Target, a HIT domain-containing protein from Pseudomonas: MFALDSRLQQDTLPVGDFPLCRLVLMNDAQYPWFILVPRRDEISELFQLDTDDQQQLWQETTALAEMLKDTFGADKMNVATLGNMVSQLHMHVIVRRCGFHADSDTHSTHIRTV

Starting antibody Fv: VH: EVQLVESGGGLVQPGGSLRLSCAASGYSNILYAINWVRQAPGKGLEWVGDILMIFGITNYNQNFKDRFTISRDKSKNTAYLQMNSLRAEDTAVYYCARSGIGGKHFNVLDYWGQGTLVTVSS VL: DIQMTQSPSSLSASVGDRVTITCRASESVYEYGRIFLNWFQQKPGKAPKLLIYSASTLQSGVPSRFSGSGSGTDFTLTISSLQPEDFATYYCHQNRGTPQAFGQGTKVEIK

The site was largely hydrophobic. The target's helical Leu64, Met67, Leu68, Thr71 and Phe72 lay beside strand residues Val15, Leu23 and Phe34, and this surface faced the first two binding loops of the heavy chain (HC). The third HC loop and the first loop of the light chain (LC) met the target's stretch from Gln9 to Val15.

Antibody residues carry HC or LC and are numbered sequentially along each chain; unprefixed residues belong to the target. All structures and binding outcomes were estimated by computation, and none was measured. Each mutant was compared with the parent sequence, the best design up to that point.

## Mutant 1

The edits were HC Ile54Leu and HC Gly100Pro. HC Ile54 had rested against the target's Thr71, while HC Gly100 had no lasting contact.

The bottom line on this pair was that predicted binding was essentially unaffected. HC Leu54 still met Thr71 and HC Pro100 stayed clear of the target, although LC Tyr32 lost a backbone hydrogen bond with Gln9. Leucine and isoleucine are hydrophobic isomers, so they probably covered Thr71 similarly. Neither edit was kept.

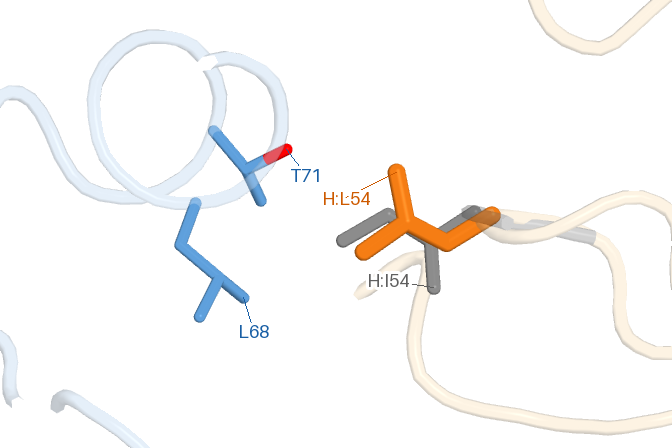
HC Ile54Leu beside the target's Leu68 and Thr71, with the old side chain gray, the new one orange and target residues blue. Each close-up shows one of several predicted models, with close polar atoms joined by dashes; the discussion ignores those that don't recur across predictions.

## Mutant 2

HC Ile30Pro was combined with LC Gly33Asn. HC Ile30 had touched Thr71, and LC Gly33 had no steady partner.

Where these edits were made, predicted affinity climbed. HC Pro30 reached Phe72 as well as Thr71, while LC Asn33 made no regular contact. Proline stiffens a loop and its ring packs well against aromatic side chains, which may explain the gain, though the LC edit could have helped indirectly. Both entered the parent sequence.

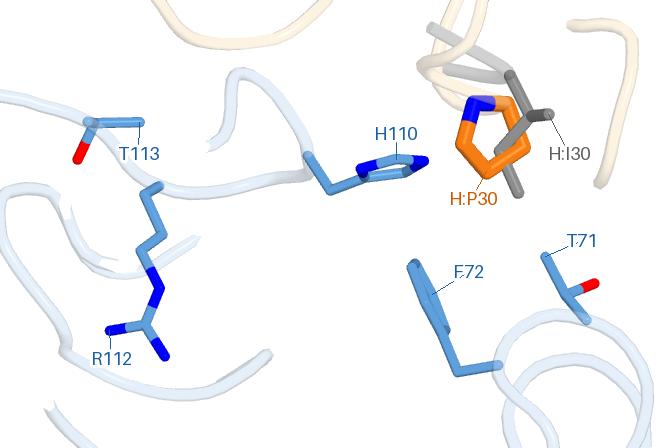
HC Ile30Pro near the target's Thr71 and Phe72.

## Mutant 3

This mutant carried HC Phe55Leu and LC Arg34Lys. HC Phe55 had sat in a pocket formed by the target's Val15, Leu23, Phe34, Leu64, Met67 and Leu68. LC Arg34 had lain against Leu13.

With these edits in place, the binder was predicted to underperform the parent sequence. HC Leu55 touched only Phe18, Leu64 and Met67, the binder shifted, and HC Leu52 left Val15. LC Lys34 still reached Leu13. Leucine probably underfilled the pocket, although the lysine may have shared the cost. The pair was dropped.

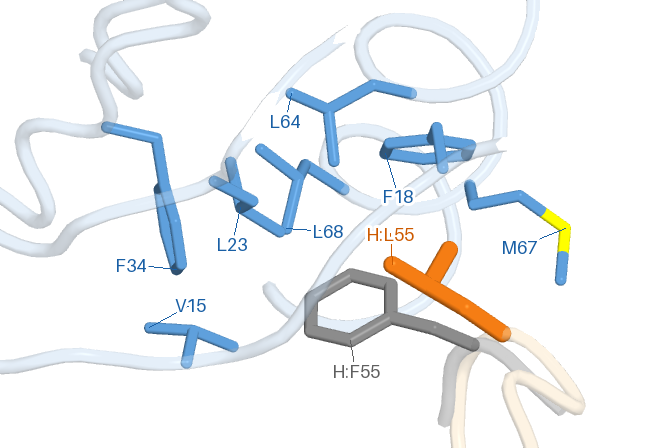
HC Phe55Leu among the target's Val15, Phe18, Leu23, Phe34, Leu64, Met67 and Leu68.

## Mutant 4

The edits were HC Phe55Arg, HC Ile57Phe, HC Phe106Tyr and LC Arg34Phe. HC Phe55 had occupied the pocket, HC Ile57 had touched Asp17 and Phe18, HC Phe106 had covered Leu13 and Pro14, and LC Arg34 had met Leu13.

The set was expected to weaken binding severely. No reliable bound arrangement emerged, so new contacts could not be read. Burying arginine's charge among hydrophobic side chains was a plausible cause, but the other edits could not be cleared. All were discarded.

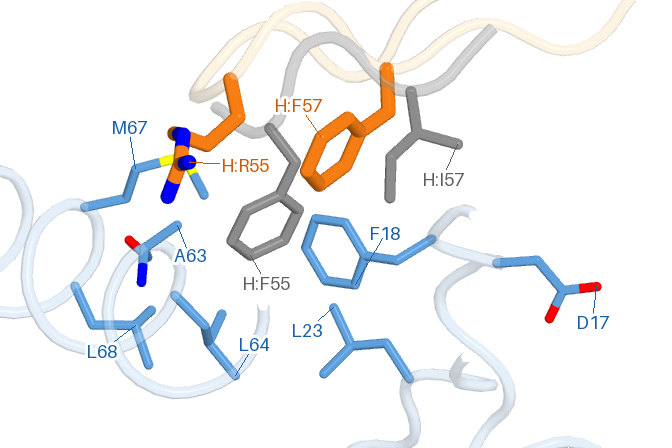
HC Phe55Arg and HC Ile57Phe, laid onto the parent's pose near the target's Asp17, Phe18, Leu23 and Leu64.

## Mutant 5

HC Leu31Phe came with HC Leu52Met. In the parent sequence, HC Leu31 had contacted the target's Phe34, Phe72 and Ile111, and HC Leu52 had contacted Val15.

The bottom line here was far poorer predicted binding. HC Met52 retained Val15, and HC Phe31 touched Phe34, Leu68, Thr71 and Phe72, but HC Phe55 lost Phe34 and Leu68. The added ring may have competed with HC Phe55 for the same pocket wall, so that one residue's new contacts came at a neighbor's expense. The parent sequence stood.

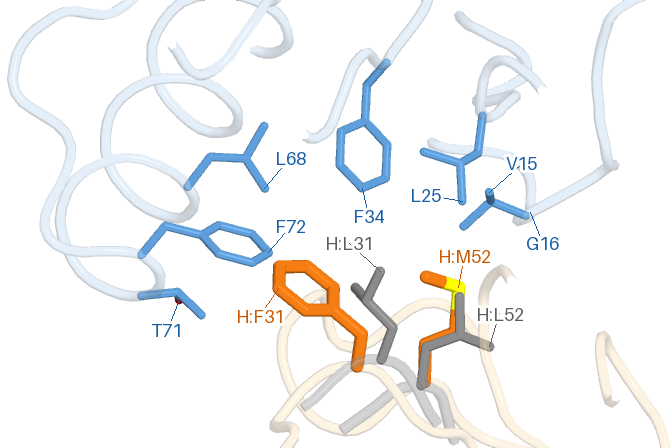
HC Leu31Phe and HC Leu52Met with the target's Val15, Phe34, Leu68, Thr71 and Phe72.

## Mutant 6

HC Ile54Leu returned, now with HC Phe106His. The old residues had touched Thr71 and the Leu13–Pro14 segment, respectively.

Where this pair was introduced, modelled affinity rose. HC Leu54 stayed on Thr71. HC His106 preserved the packing on Leu13 and Pro14 and added a hydrogen bond to the Pro14 backbone. Histidine offers a flat ring with a nitrogen that can donate to an exposed carbonyl. That made it the likelier contributor, although it was never tested alone. Both edits were carried forward.

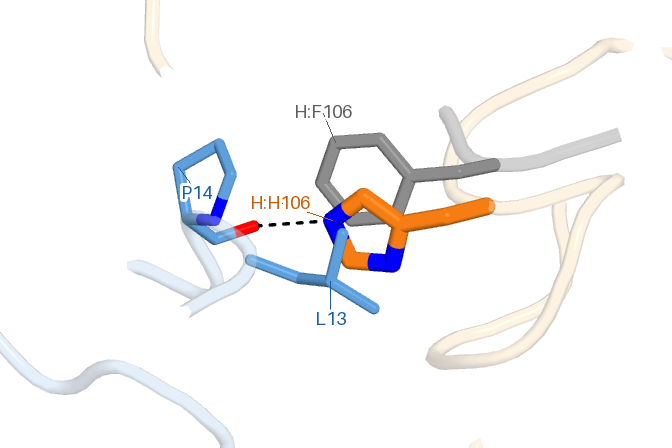
HC Phe106His beside the target's Leu13 and Pro14.

## Mutant 7

The edits were HC Gly102Leu and LC Arg34Phe. HC Gly102 had only grazed the target's Leu13 and Leu25, while LC Arg34 had packed against Leu13.

With both in place, the binder fell far short of the parent sequence in the prediction. HC Leu102 settled on Leu25 and LC Phe34 on Leu13, so the contacts did not explain the drop. The HC loop may have needed glycine's flexibility, or the LC position may have preferred arginine. Neither edit survived.

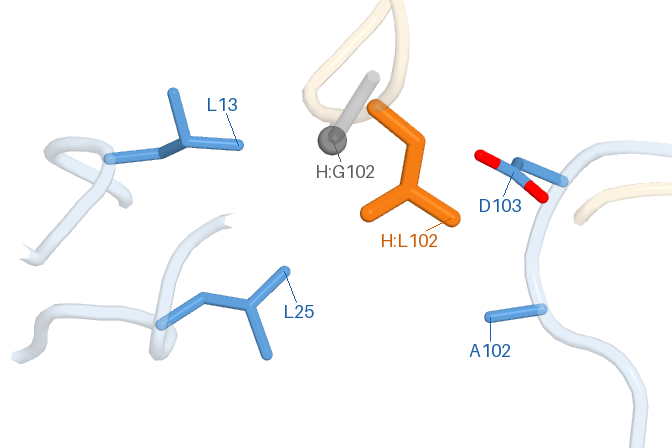
HC Gly102Leu near the target's Leu13 and Leu25.

## Mutant 8

This mutant combined HC Tyr27Arg, HC Phe55Tyr, HC Gly102Thr and LC Arg34Lys. HC Tyr27 had no stable contact, and HC Phe55 had filled the pocket, which by now included Phe18. HC Gly102 had brushed Leu13 and Leu25, and LC Arg34 had met Leu13.

These edits were expected to reduce binding sharply, and the antibody could not be placed with any certainty. Tyrosine's hydroxyl may have lacked room or a polar partner in the pocket, but its effect was inseparable from the rest. The set was rejected.

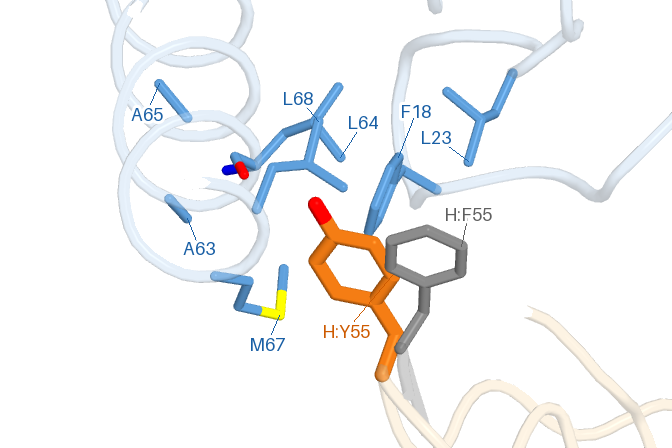
HC Phe55Tyr, superimposed on the parent's pose among the target's Phe18, Leu23, Leu64, Met67 and Leu68.

## Mutant 9

HC Gly102Ile was paired with LC Arg34Met. As before, the glycine had skimmed Leu13 and Leu25, and the arginine had rested on Leu13.

The bottom line on these edits was poorer computed binding. HC Ile102 packed against Leu25 and LC Met34 against Leu13, but LC Phe36 lost Pro14. The loss was milder than in mutant 7, yet again hydrophobic replacements did not pay, perhaps because they disturbed the neighboring loops. The parent sequence was retained.

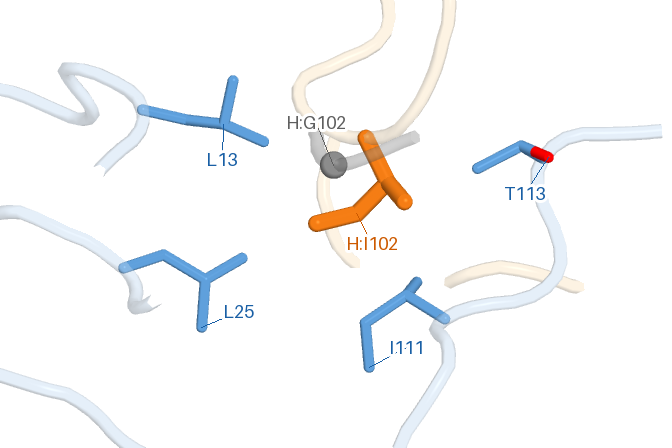
HC Gly102Ile near the target's Leu13 and Leu25.

## Mutant 10

The edits were HC Pro30Tyr and LC Glu31Tyr. HC Pro30 had lain on Thr71 and Phe72, whereas LC Glu31 had scarcely reached Gln9.

Where the tyrosines were introduced, predicted affinity slipped. LC Tyr31 spread over Leu4, Gln9, Thr12, Leu13 and Pro14 and hydrogen-bonded to Thr12. However, the binder moved, HC Tyr30 held no steady contact, and HC Leu31 lost the target's Phe34. LC Tyr32 gave up Leu4 and Leu13 while gaining Gln10. The new LC contacts apparently could not repay the established ones lost, and both edits were dropped.

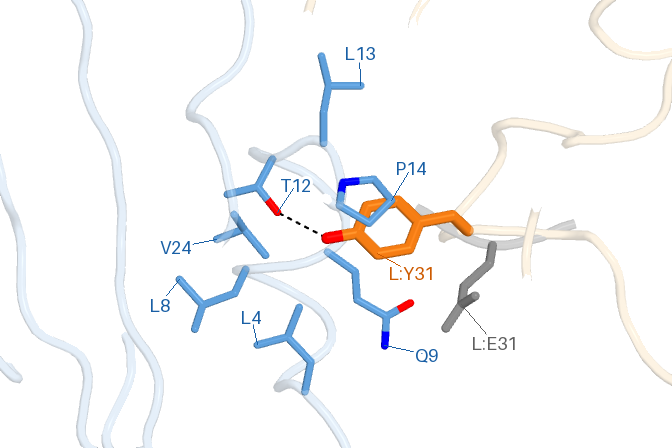
LC Glu31Tyr with the target's Leu4, Gln9, Thr12, Leu13 and Pro14.

## Mutant 11

HC Ser28Glu and HC Gly102Tyr joined LC Tyr32Leu and LC Arg34Gln. HC Ser28 had no consistent partner, and HC Gly102 had lightly touched Leu13 and Leu25. LC Tyr32 had covered Leu4, Gln9, Leu13 and Pro14, with LC Arg34 also on Leu13.

With this set in place, the binder was predicted to perform far below the parent sequence. No dependable complex was obtained. Shrinking both LC side chains while enlarging the glycine may have spoiled the fit around Leu13. Nothing was carried forward.

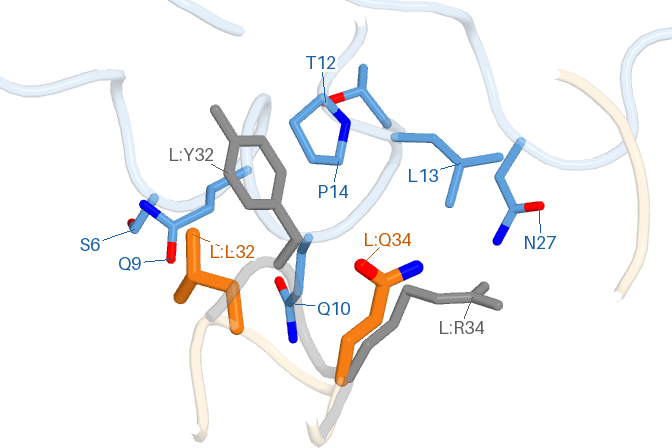
LC Tyr32Leu and LC Arg34Gln, laid onto the parent's pose near the target's Gln9, Leu13 and Pro14.

## Mutant 12

The edits were HC Leu31Ser and LC Tyr32Leu. HC Leu31 had packed against the target's Phe34 and Phe72, and LC Tyr32 against Leu4, Gln9, Leu13 and Pro14.

The pair was expected to weaken binding greatly, and the modelling settled on no trustworthy placement. Serine is small and polar, and leucine lacks tyrosine's broad face, so packing probably suffered at both ends of the site. The parent sequence remained.

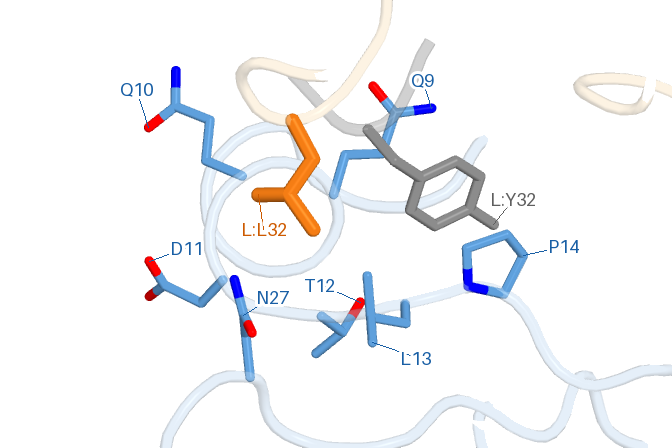
LC Tyr32Leu near the target's Gln9, Leu13 and Pro14.

## Mutant 13

This mutant carried HC Leu52Val, HC Met53Phe, HC Thr58Ile and LC Phe36Trp. HC Leu52 had touched Val15 and LC Phe36 had touched Pro14, while HC Met53 and HC Thr58 had no lasting contacts.

The bottom line on this set was improved predicted binding. LC Trp36 stayed on Pro14, HC Val52 only brushed Val15, and HC Phe53 and HC Ile58 made no steady contact. The contacts gave no clear explanation. Tryptophan's larger ring may have covered the proline better, or the HC edits may have steadied the loop bearing HC Phe55. All joined the parent sequence.

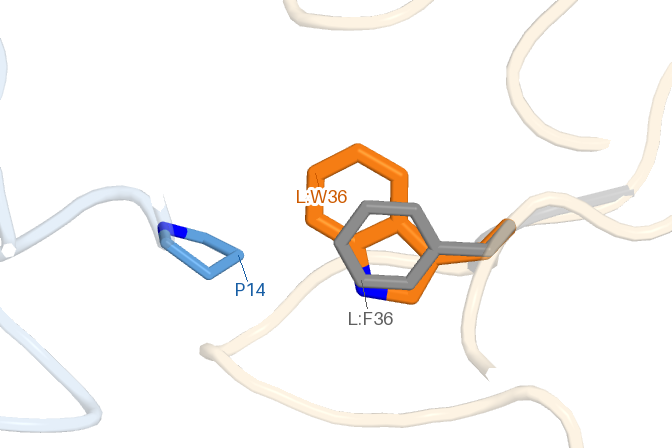
LC Phe36Trp beside the target's Pro14.

## Mutant 14

The edits were HC Phe55Tyr, HC Ile101Glu, LC Tyr32Met and LC Arg34Asn. HC Phe55 had filled the pocket and HC Ile101 had met Val15. LC Tyr32 had spanned Leu4, Gln9, Leu13 and Pro14, and LC Arg34 had touched Leu13.

Where these were made, predicted affinity fell steeply, leaving no credible bound structure. A hydroxyl in the pocket, a charge beside Val15 and weaker coverage of Leu13 could each have contributed. None was kept.

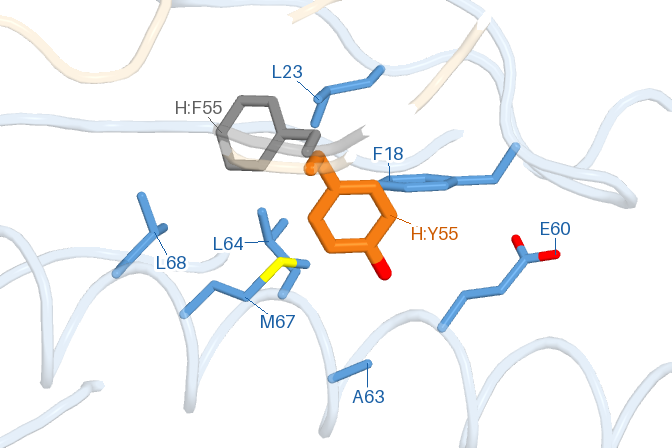
HC Phe55Tyr, superimposed on the parent's pose among the target's Phe18, Leu23, Leu64, Met67 and Leu68.

## The resulting design

The best design overall was mutant 13: VH: EVQLVESGGGLVQPGGSLRLSCAASGYSNPLYAINWVRQAPGKGLEWVGDIVFLFGIINYNQNFKDRFTISRDKSKNTAYLQMNSLRAEDTAVYYCARSGIGGKHHNVLDYWGQGTLVTVSS VL: DIQMTQSPSSLSASVGDRVTITCRASESVYEYNRIWLNWFQQKPGKAPKLLIYSASTLQSGVPSRFSGSGSGTDFTLTISSLQPEDFATYYCHQNRGTPQAFGQGTKVEIK

It carried HC Ile30Pro, Leu52Val, Met53Phe, Ile54Leu, Thr58Ile and Phe106His, together with LC Gly33Asn and Phe36Trp. Its interface was modelled with confidence, and it was predicted to bind far better than the starting antibody.

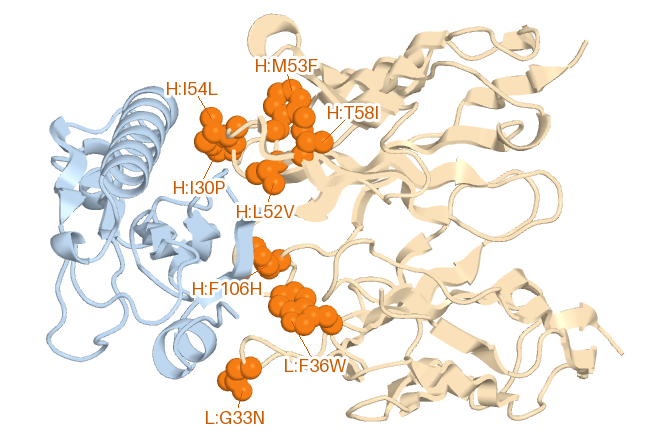
The whole final complex, with the target pale blue, the binder pale orange and side chains that differ from the start as orange spheres.

## What the target wanted

The predictions favored phenylalanine at HC 55, filling the hydrophobic pocket between the target's strands and helix. Around it they favored compact nonpolar residues: HC Pro30 and HC Leu31 on Phe72, HC Leu54 (or isoleucine) on Thr71, HC Ile57 along Gly16 to Phe18, and HC Ile101 on Val15. Around Leu13 and Pro14 they favored flat rings, namely LC Tyr32, LC Trp36 and HC His106 with its backbone hydrogen bond, alongside LC Arg34.

The changes to avoid were smaller, polar or charged residues at HC 55, a bulky ring or a small polar residue at HC 31, and loss of the ring at LC 32. Every mutant replacing LC Arg34 also fared worse, as did every one replacing HC Gly102, though the glycine was never changed without the arginine. Because edits always came in groups, these preferences remained inferences. Overall, the predictions favored refining existing contacts over adding bulk that displaced them.